# Substitutions in a minibinder against a NUDIX hydrolase

The target is a NUDIX hydrolase from Gammaproteobacteria: MNIRNVAICMIEHKSHIFVSECYDPIKDETFYRPLGGGIEFGELAKDAAVREFREELDTDISISDEFQIVENLFEFNGNPGHEIMFIFKAKFQDSSFYSATEFTGYENDTAFKALWVHIDEFTSRRKTLYPEGLI

The starting minibinder: HNSAKPSPEERALRKQLAVAEAKKEKLYAKRRKLNKKLRKLEAKGADTPEAKALKKKLKKEYKKSNKVRKKIKKLRKKLYKAARRRLRQ

The predicted pose of the binder on its target:
Amino acid sequence: MNIRNVAICMIEHKSHIFVSECYDPIKDETFYRPLGGGIEFGELAKDAAVREFREELDTDISISDEFQIVENLFEFNGNPGHEIMFIFKAKFQDSSFYSATEFTGYENDTAFKALWVHIDEFTSRRKTLYPEGLI
Amino acid sequence: HNSAKPSPEERALRKQLAVAEAKKEKLYAKRRKLNKKLRKLEAKGADTPEAKALKKKLKKEYKKSNKVRKKIKKLRKKLYKAARRRLRQ
Repeated sequence: MNIRNVAICMIEHKSHIFVSECYDPIKDETFYRPLGGGIEFGELAKDAAVREFREELDTDISISDEFQIVENLFEFNGNPGHEIMFIFKAKFQDSSFYSATEFTGYENDTAFKALWVHIDEFTSRRKTLYPEGLI
Repeated sequence: HNSAKPSPEERALRKQLAVAEAKKEKLYAKRRKLNKKLRKLEAKGADTPEAKALKKKLKKEYKKSNKVRKKIKKLRKKLYKAARRRLRQ
């Protein structure tokens, strides 16, 4: 079991945030997370976030210099998880990401759904956003 | 003349890394072109046969690029270890 260092991006547009749709089969729970991924050896957190968007969506982002750090302890698929998360603000450079609601991304060679979700879906708790406290 | 210079092992790994990085860039360029087409279809909100065909092509290209990305990660780890062995000696 390892502590992961993770970089994620908050991308907001017209009261929506850009998130991936995730499913935990053990909890039978659909939840949502901002996009990003693990920081690799020798890599700054900001560079990891940019790289993950290139790898998962093949797109470039404009990313803030500043970040917040959040500790995230969780269970997923029956396993404990421990992440130190670097949270950036970002924007898509390609305006086509602001013209659709849902998108297909790839994590390695597995497709996933990314989408715009209105912030009210999370504050009302109709949808679950991880980590807690992002909004 | 001293252990500050890269070893023959390190130089060989750097050459392999350069080749893998070049292959990754070519694969990423191809993926980006396919993804641009897919984004246009997604903006229309249609799940057409054209969109399904693009997703099949993309899955294949992501498999290729994922293999190269994993190879690069392994090469970088080997390079780091080789440098550490040199600096200890």

All structures and binding outcomes here are computed predictions, not measurements.

1. With R31Y and E42L, the complex is predicted to bind far less tightly than the baseline, the starting design. In the binder's first helix, Arg31 forms a salt bridge with target Asp58 and hydrogen-bonds to the backbone of Arg54 and Glu55, while Glu42 lies against target Phe103 and hydrogen-bonds to Thr104. Tyrosine lacks arginine's charge and leucine's side chain cannot hydrogen-bond, but no reliable binding arrangement emerges to show which matters.

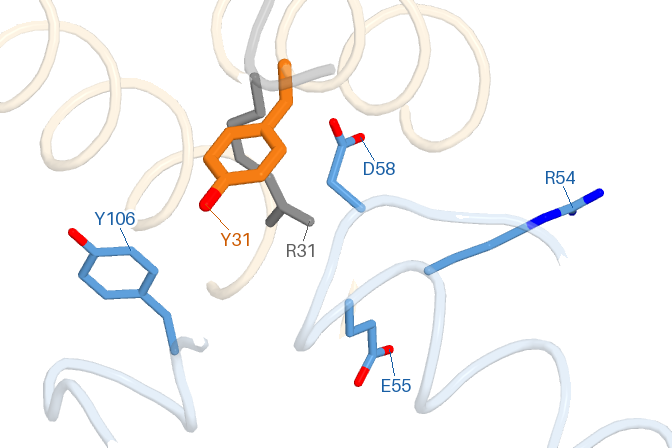
R31Y near target Arg54, Glu55 and Asp58, with the old side chain gray, the new one orange and target residues blue. Each close-up shows one of several predicted models, with close polar atoms joined by dashes; the discussion ignores those that don't recur across predictions.

2. The K55V and Y62Q variant looks like a much worse binder than the baseline in the prediction. Both positions are in the second helix. Val55 loses lysine's backbone hydrogen bond to target Tyr106. Gln62 reaches the backbone of target Glu55, but gives up tyrosine's hydrogen bond to Asp58 and its packing against Tyr106 and Asp109. Both substitutions loosen contact with Tyr106, a possible shared cause.

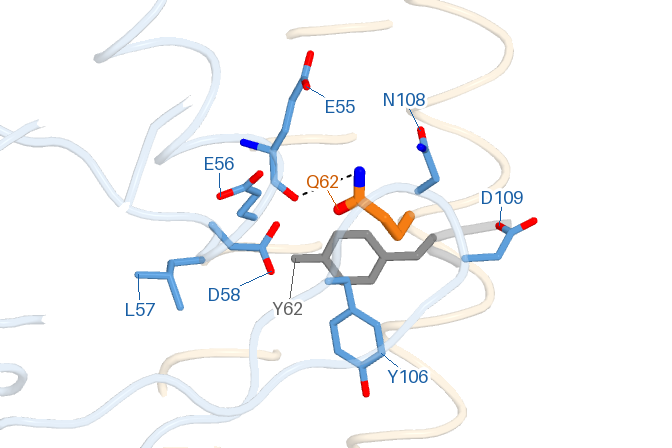
Y62Q with target Glu55, Asp58, Tyr106 and Asp109.

3. Predicted binding after R39L is far worse than that of the baseline. The binder's Arg39, in the first helix, rests on target Phe97 and hydrogen-bonds to the backbone of Thr104. The leucine variant cannot be placed with confidence. Leucine might seem a good neighbor for phenylalanine, but the site probably also benefits from arginine's reach and polar tip.

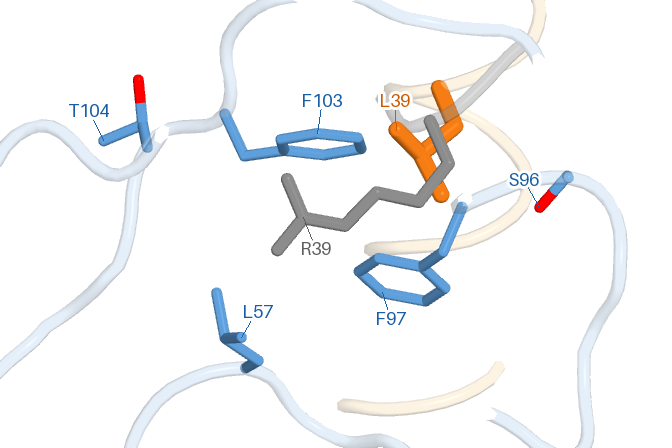
R39L with target Phe97, Phe103 and Thr104.

4. With K55V and K59M, the modelled bond with the target is weaker than in the baseline. These second-helix lysines make backbone hydrogen bonds with target Tyr106 and Asp109, respectively. In their place, Val55 touches Thr104 and Met59 lies against Tyr106 and Thr110, while the binder's Arg69 loses its hydrogen bond to Asn108. The new packing apparently fails to repay the lost polar contacts.

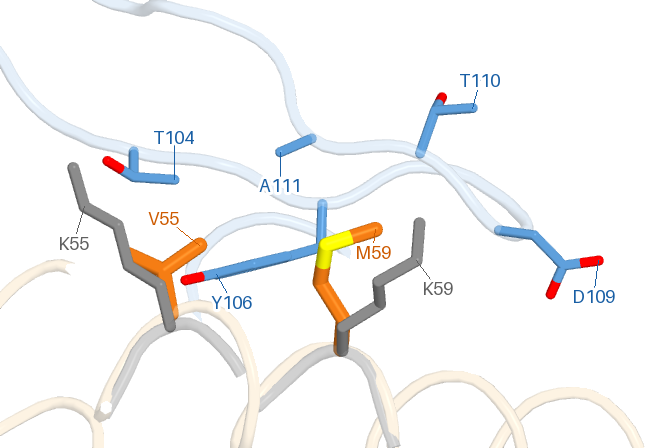
K59M and K55V with target Thr104, Tyr106, Asp109 and Thr110.

5. The complex carrying E42D and A43V is expected to bind much less tightly than the baseline. Aspartate keeps the charge of the binder's Glu42 but may be too short to reach target Thr104. Valine adds a branched side chain, less suited to a helix, where Ala43 only grazes target Ser99 and Ala100. The variant's placement is uncertain, so both explanations are tentative.

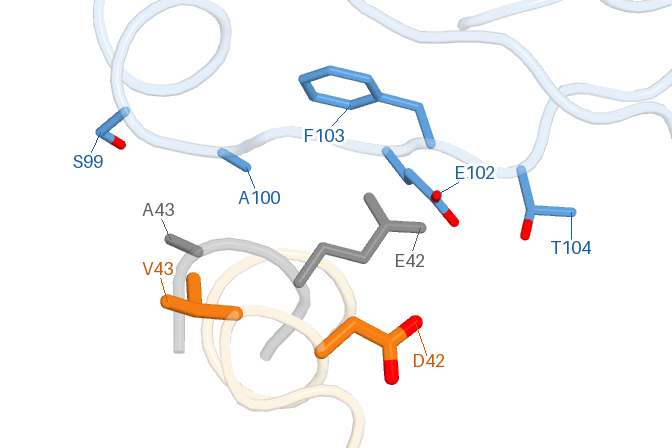
E42D and A43V with target Ser99, Ala100, Phe103 and Thr104.

6. The E50A variant is predicted to be about as good a binder as the baseline. Neither glutamate nor alanine at this second-helix position makes lasting contact with the target, which probably explains the tolerance. The binder's Arg69 stops packing against target Glu55, at no evident cost. The starting design remains the baseline.

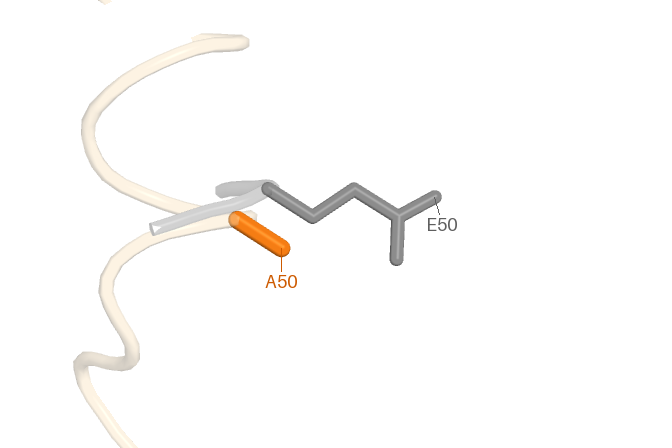
E50A, with no target residue close enough to be drawn.

7. Computed binding after S3R and N66A is far worse than that of the baseline. Position 3, in a loop near the binder's N-terminus, has no stable target contact with either residue. Asn66, in the second helix, packs against the target's loop residue Asn108, which the smaller alanine hardly reaches. That loss is the more obvious suspect, though the pair does not isolate it.

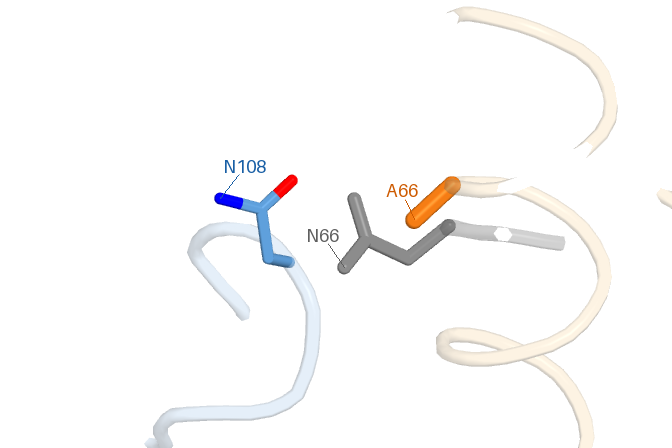
N66A with target Asn108.

8. In the L58I and R69K variant, the predicted bond with the target is much weaker than in the baseline. In the binder's second helix, Ile58 packs against target Tyr106 as leucine does. Lys69 gains a salt bridge with target Glu55, but loses arginine's hydrogen bond to Asn108 and sits near the positively charged Arg51. Repulsion may offset the new bridge, and the binder's Arg39 also loses its hydrogen bond to Thr104.

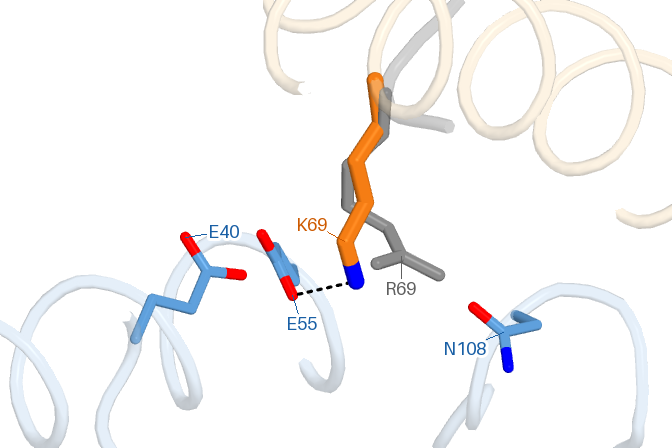
R69K with target Glu40, Glu55 and Asn108.

9. The complex between the target and the Y62H variant is predicted to bind more tightly than the baseline. Histidine keeps the hydrogen bond to target Asp58 and the packing against Tyr106, and now packs on Asp58 instead of Asp109. The smaller ring may let the helices settle differently: binder Tyr28 gains contact with target Arg54 and Asp58 and a hydrogen bond to Asp60, while Asn35, Arg39 and Glu42 each give up an interaction. This variant becomes the baseline.

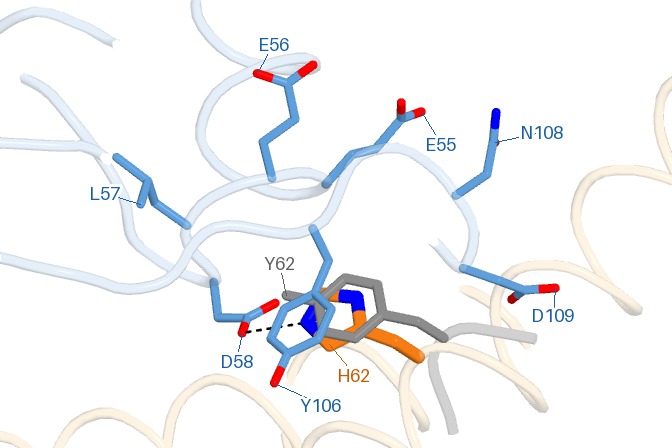
Y62H with target Asp58, Tyr106 and Asp109.

10. The R31K variant looks like a far worse binder than the new baseline in the model. Lysine preserves the salt bridge and packing with target Asp58, but loses the hydrogen bond to the backbone of Arg54. New hydrogen bonds from binder Asn35 and Asn66 do not compensate. Charge alone seems insufficient here: arginine's broad guanidinium group can engage the acid and the neighboring backbone together.

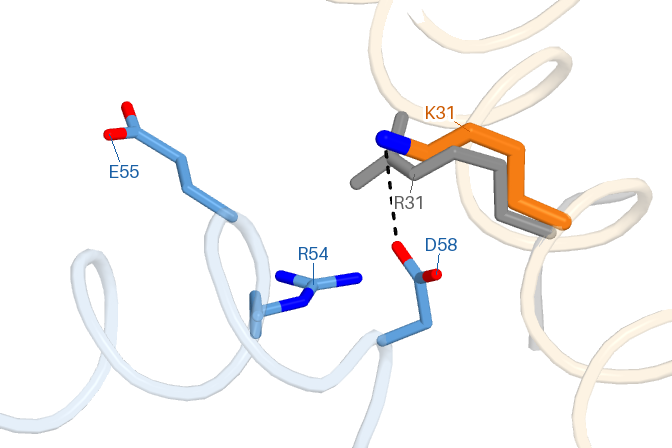
R31K with target Arg54, Glu55 and Asp58.

11. Binding after H62Y and R76H is expected to be much worse than that of the baseline. The restored tyrosine hydrogen-bonds to target Asp58 without packing against it, and binder Tyr28 loses its hydrogen bond to Asp60, reversing changes seen in variant 9. Farther along the second helix, His76 loses arginine's faint contact with target Glu40. The reversion probably explains part of the drop, and R76H may add to it.

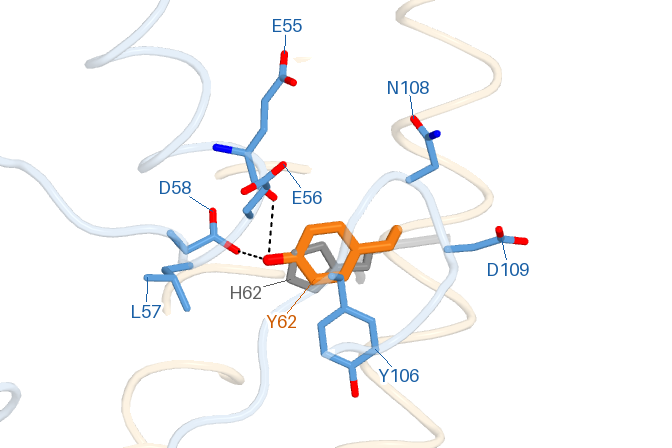
H62Y with target Asp58, Tyr106 and Asp109.

12. With R39I and H62K, the computed bond with the target is weaker than in the baseline. Ile39 packs against target Ser96, Phe97 and Phe103, as arginine does in this baseline. Lys62 forms a salt bridge with target Asp58 and hydrogen-bonds to the backbone of Glu55, but loses histidine's packing on Asp58 and Tyr106. A ring may suit that spot better than a flexible charge, though losing arginine at 39 could also contribute.

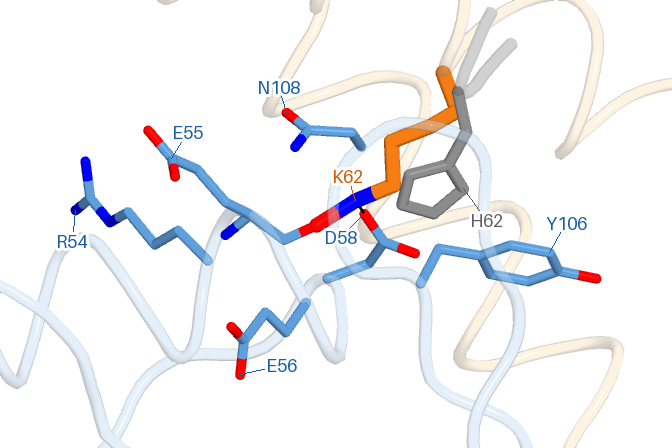
H62K with target Glu55, Asp58 and Tyr106.

13. The complex with Y28R and N35Q is predicted to bind far less tightly than the baseline. In the first helix, Tyr28 lies across target Arg54, Asp58 and Asp60 and hydrogen-bonds to the last, while Asn35 sits against Asp58. Arginine could bring positive charge too close to Arg54, and glutamine could be too long for its space. With no dependable model of the complex, these remain guesses.

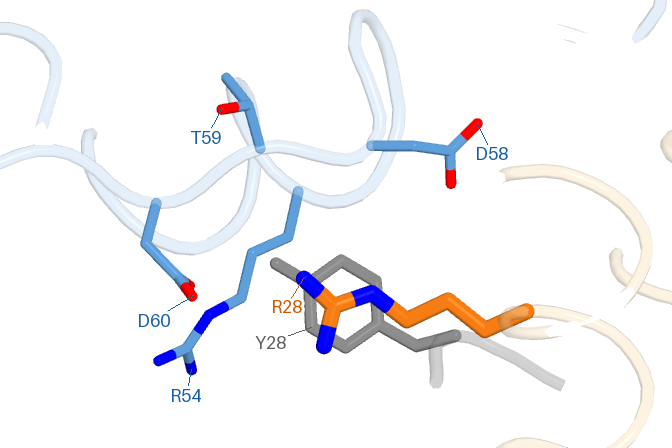
Y28R with target Arg54, Asp58 and Asp60.

14. The E25W and L58V variant is predicted to be a better binder than the baseline. In the first helix, Trp25 replaces glutamate's salt bridge to target Arg54 with packing, plausibly because a broad aromatic ring pairs well with arginine. The binder's Val58 makes only glancing contact, like the leucine in this baseline, and binder Asn35 regains its hydrogen bond to target Asp58. The substitutions cannot be credited separately, and both carry forward into the new baseline.

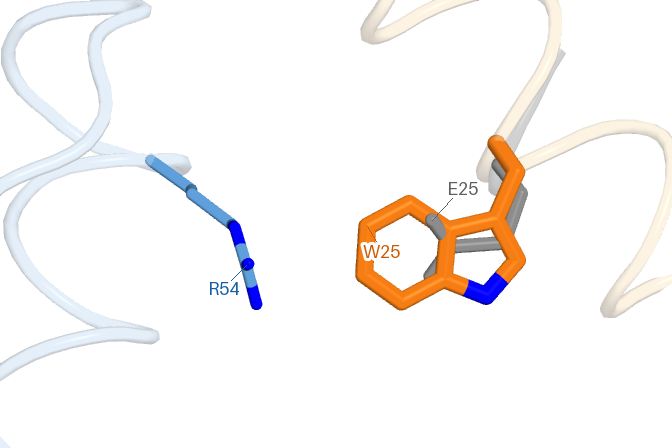
E25W with target Arg54.

15. Modelled binding after K59F is on par with that of the baseline. The binder's Lys59 now simply packs against target Tyr106, and phenylalanine does the same while also touching Asp109. Binder Val58 gains packing on Tyr106, and His62 a hydrogen bond to the backbone of Glu55, without a clear benefit. Positive charge seems dispensable here, but the substitution is not kept.

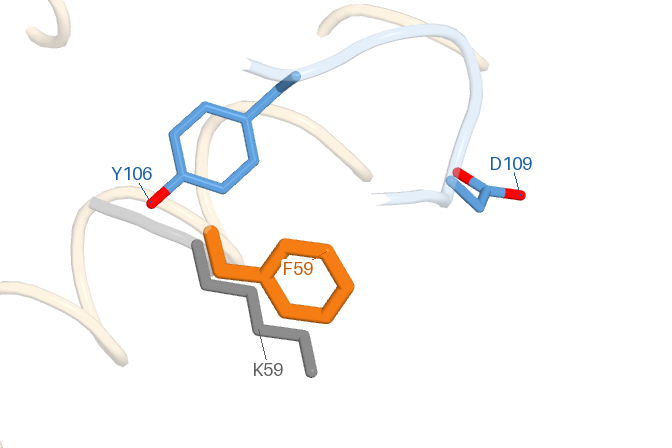
K59F with target Tyr106 and Asp109.

16. In the N35V and H62Q variant, the bond with the target is expected to be far weaker than in the baseline. Asn35 and His62 converge on target Asp58 from the two binder helices, each packing against it and hydrogen-bonding to it. Valine's side chain cannot make that bond, and glutamine lacks the ring that meets Tyr106. Disrupting both sides is a plausible cause, although the prediction finds no convincing way to seat this variant.

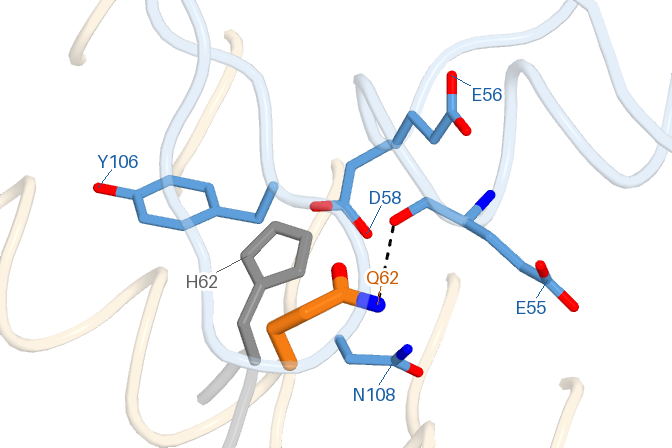
H62Q with target Glu55, Asp58 and Tyr106.

17. The complex between the target and the R39T variant is predicted to bind much less tightly than the baseline. Here the binder's Arg39 forms a salt bridge with target Asp94, hydrogen-bonds to Ser96 and lies against Phe97 and Phe103. Threonine only packs against Ser96, and binder Asn35 loses its hydrogen bond to Asp58. As with leucine and isoleucine, a shorter, uncharged side chain seems unable to do all that arginine does.

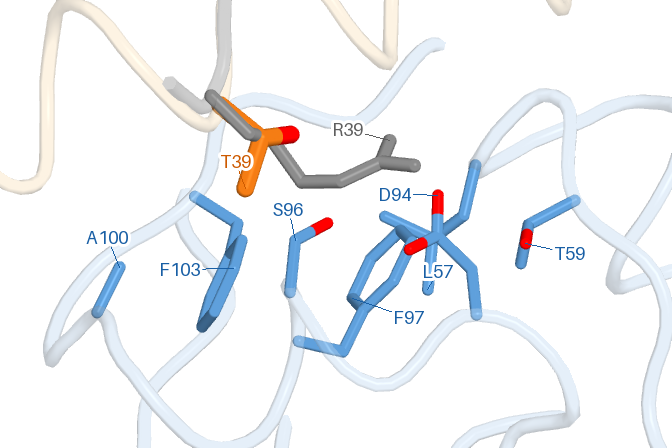
R39T with target Asp94, Ser96, Phe97 and Phe103.

The best design is variant 14, which carries E25W, L58V and Y62H. It has a confidently modelled interface and is predicted to bind far better than the start: HNSAKPSPEERALRKQLAVAEAKKWKLYAKRRKLNKKLRKLEAKGADTPEAKALKKKVKKEHKKSNKVRKKIKKLRKKLYKAARRRLRQ

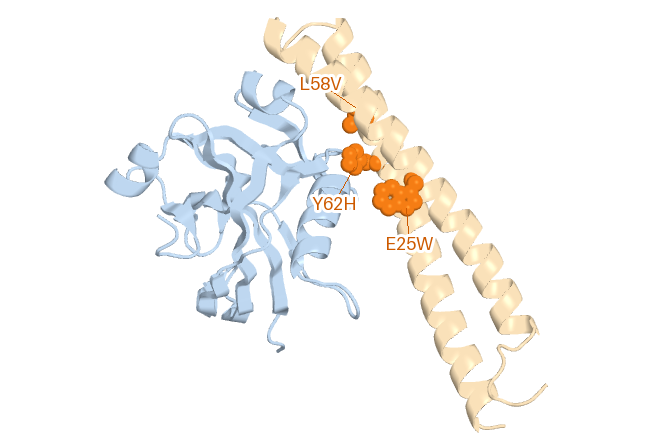
The final complex, with the target pale blue, the binder pale orange and side chains that differ from the start as orange spheres.

The predictions favor a binder that surrounds the target's loop residue Asp58 from both helices. Binder position 31 prefers arginine, which pairs with that acid and reaches the backbone of Arg54. Position 62 does best with histidine, a compact ring that hydrogen-bonds to Asp58 and packs against Tyr106. Asn35 adds another hydrogen bond to Asp58, though it is never varied alone.

On one side of this center, the favored design lays Trp25 and Tyr28 against target Arg54, with Tyr28 and Arg32 engaging Asp60. On the other, position 39 prefers arginine, long enough to cover target Phe97 and Phe103 and reach Asp94. Binder Asn66 and Arg69 meet target Asn108 and Glu55, respectively, and appear worth keeping, on evidence from paired substitutions only. Position 50 tolerates alanine, and 59 tolerates phenylalanine.

The predictions argue against shortening the arginines at 31 and 39, even when the charge is kept at 31, and against variants that give up the ring at 62. They also caution against treating a new salt bridge or extra packing as a gain in itself, since either can come at the expense of contacts the target appears to prefer.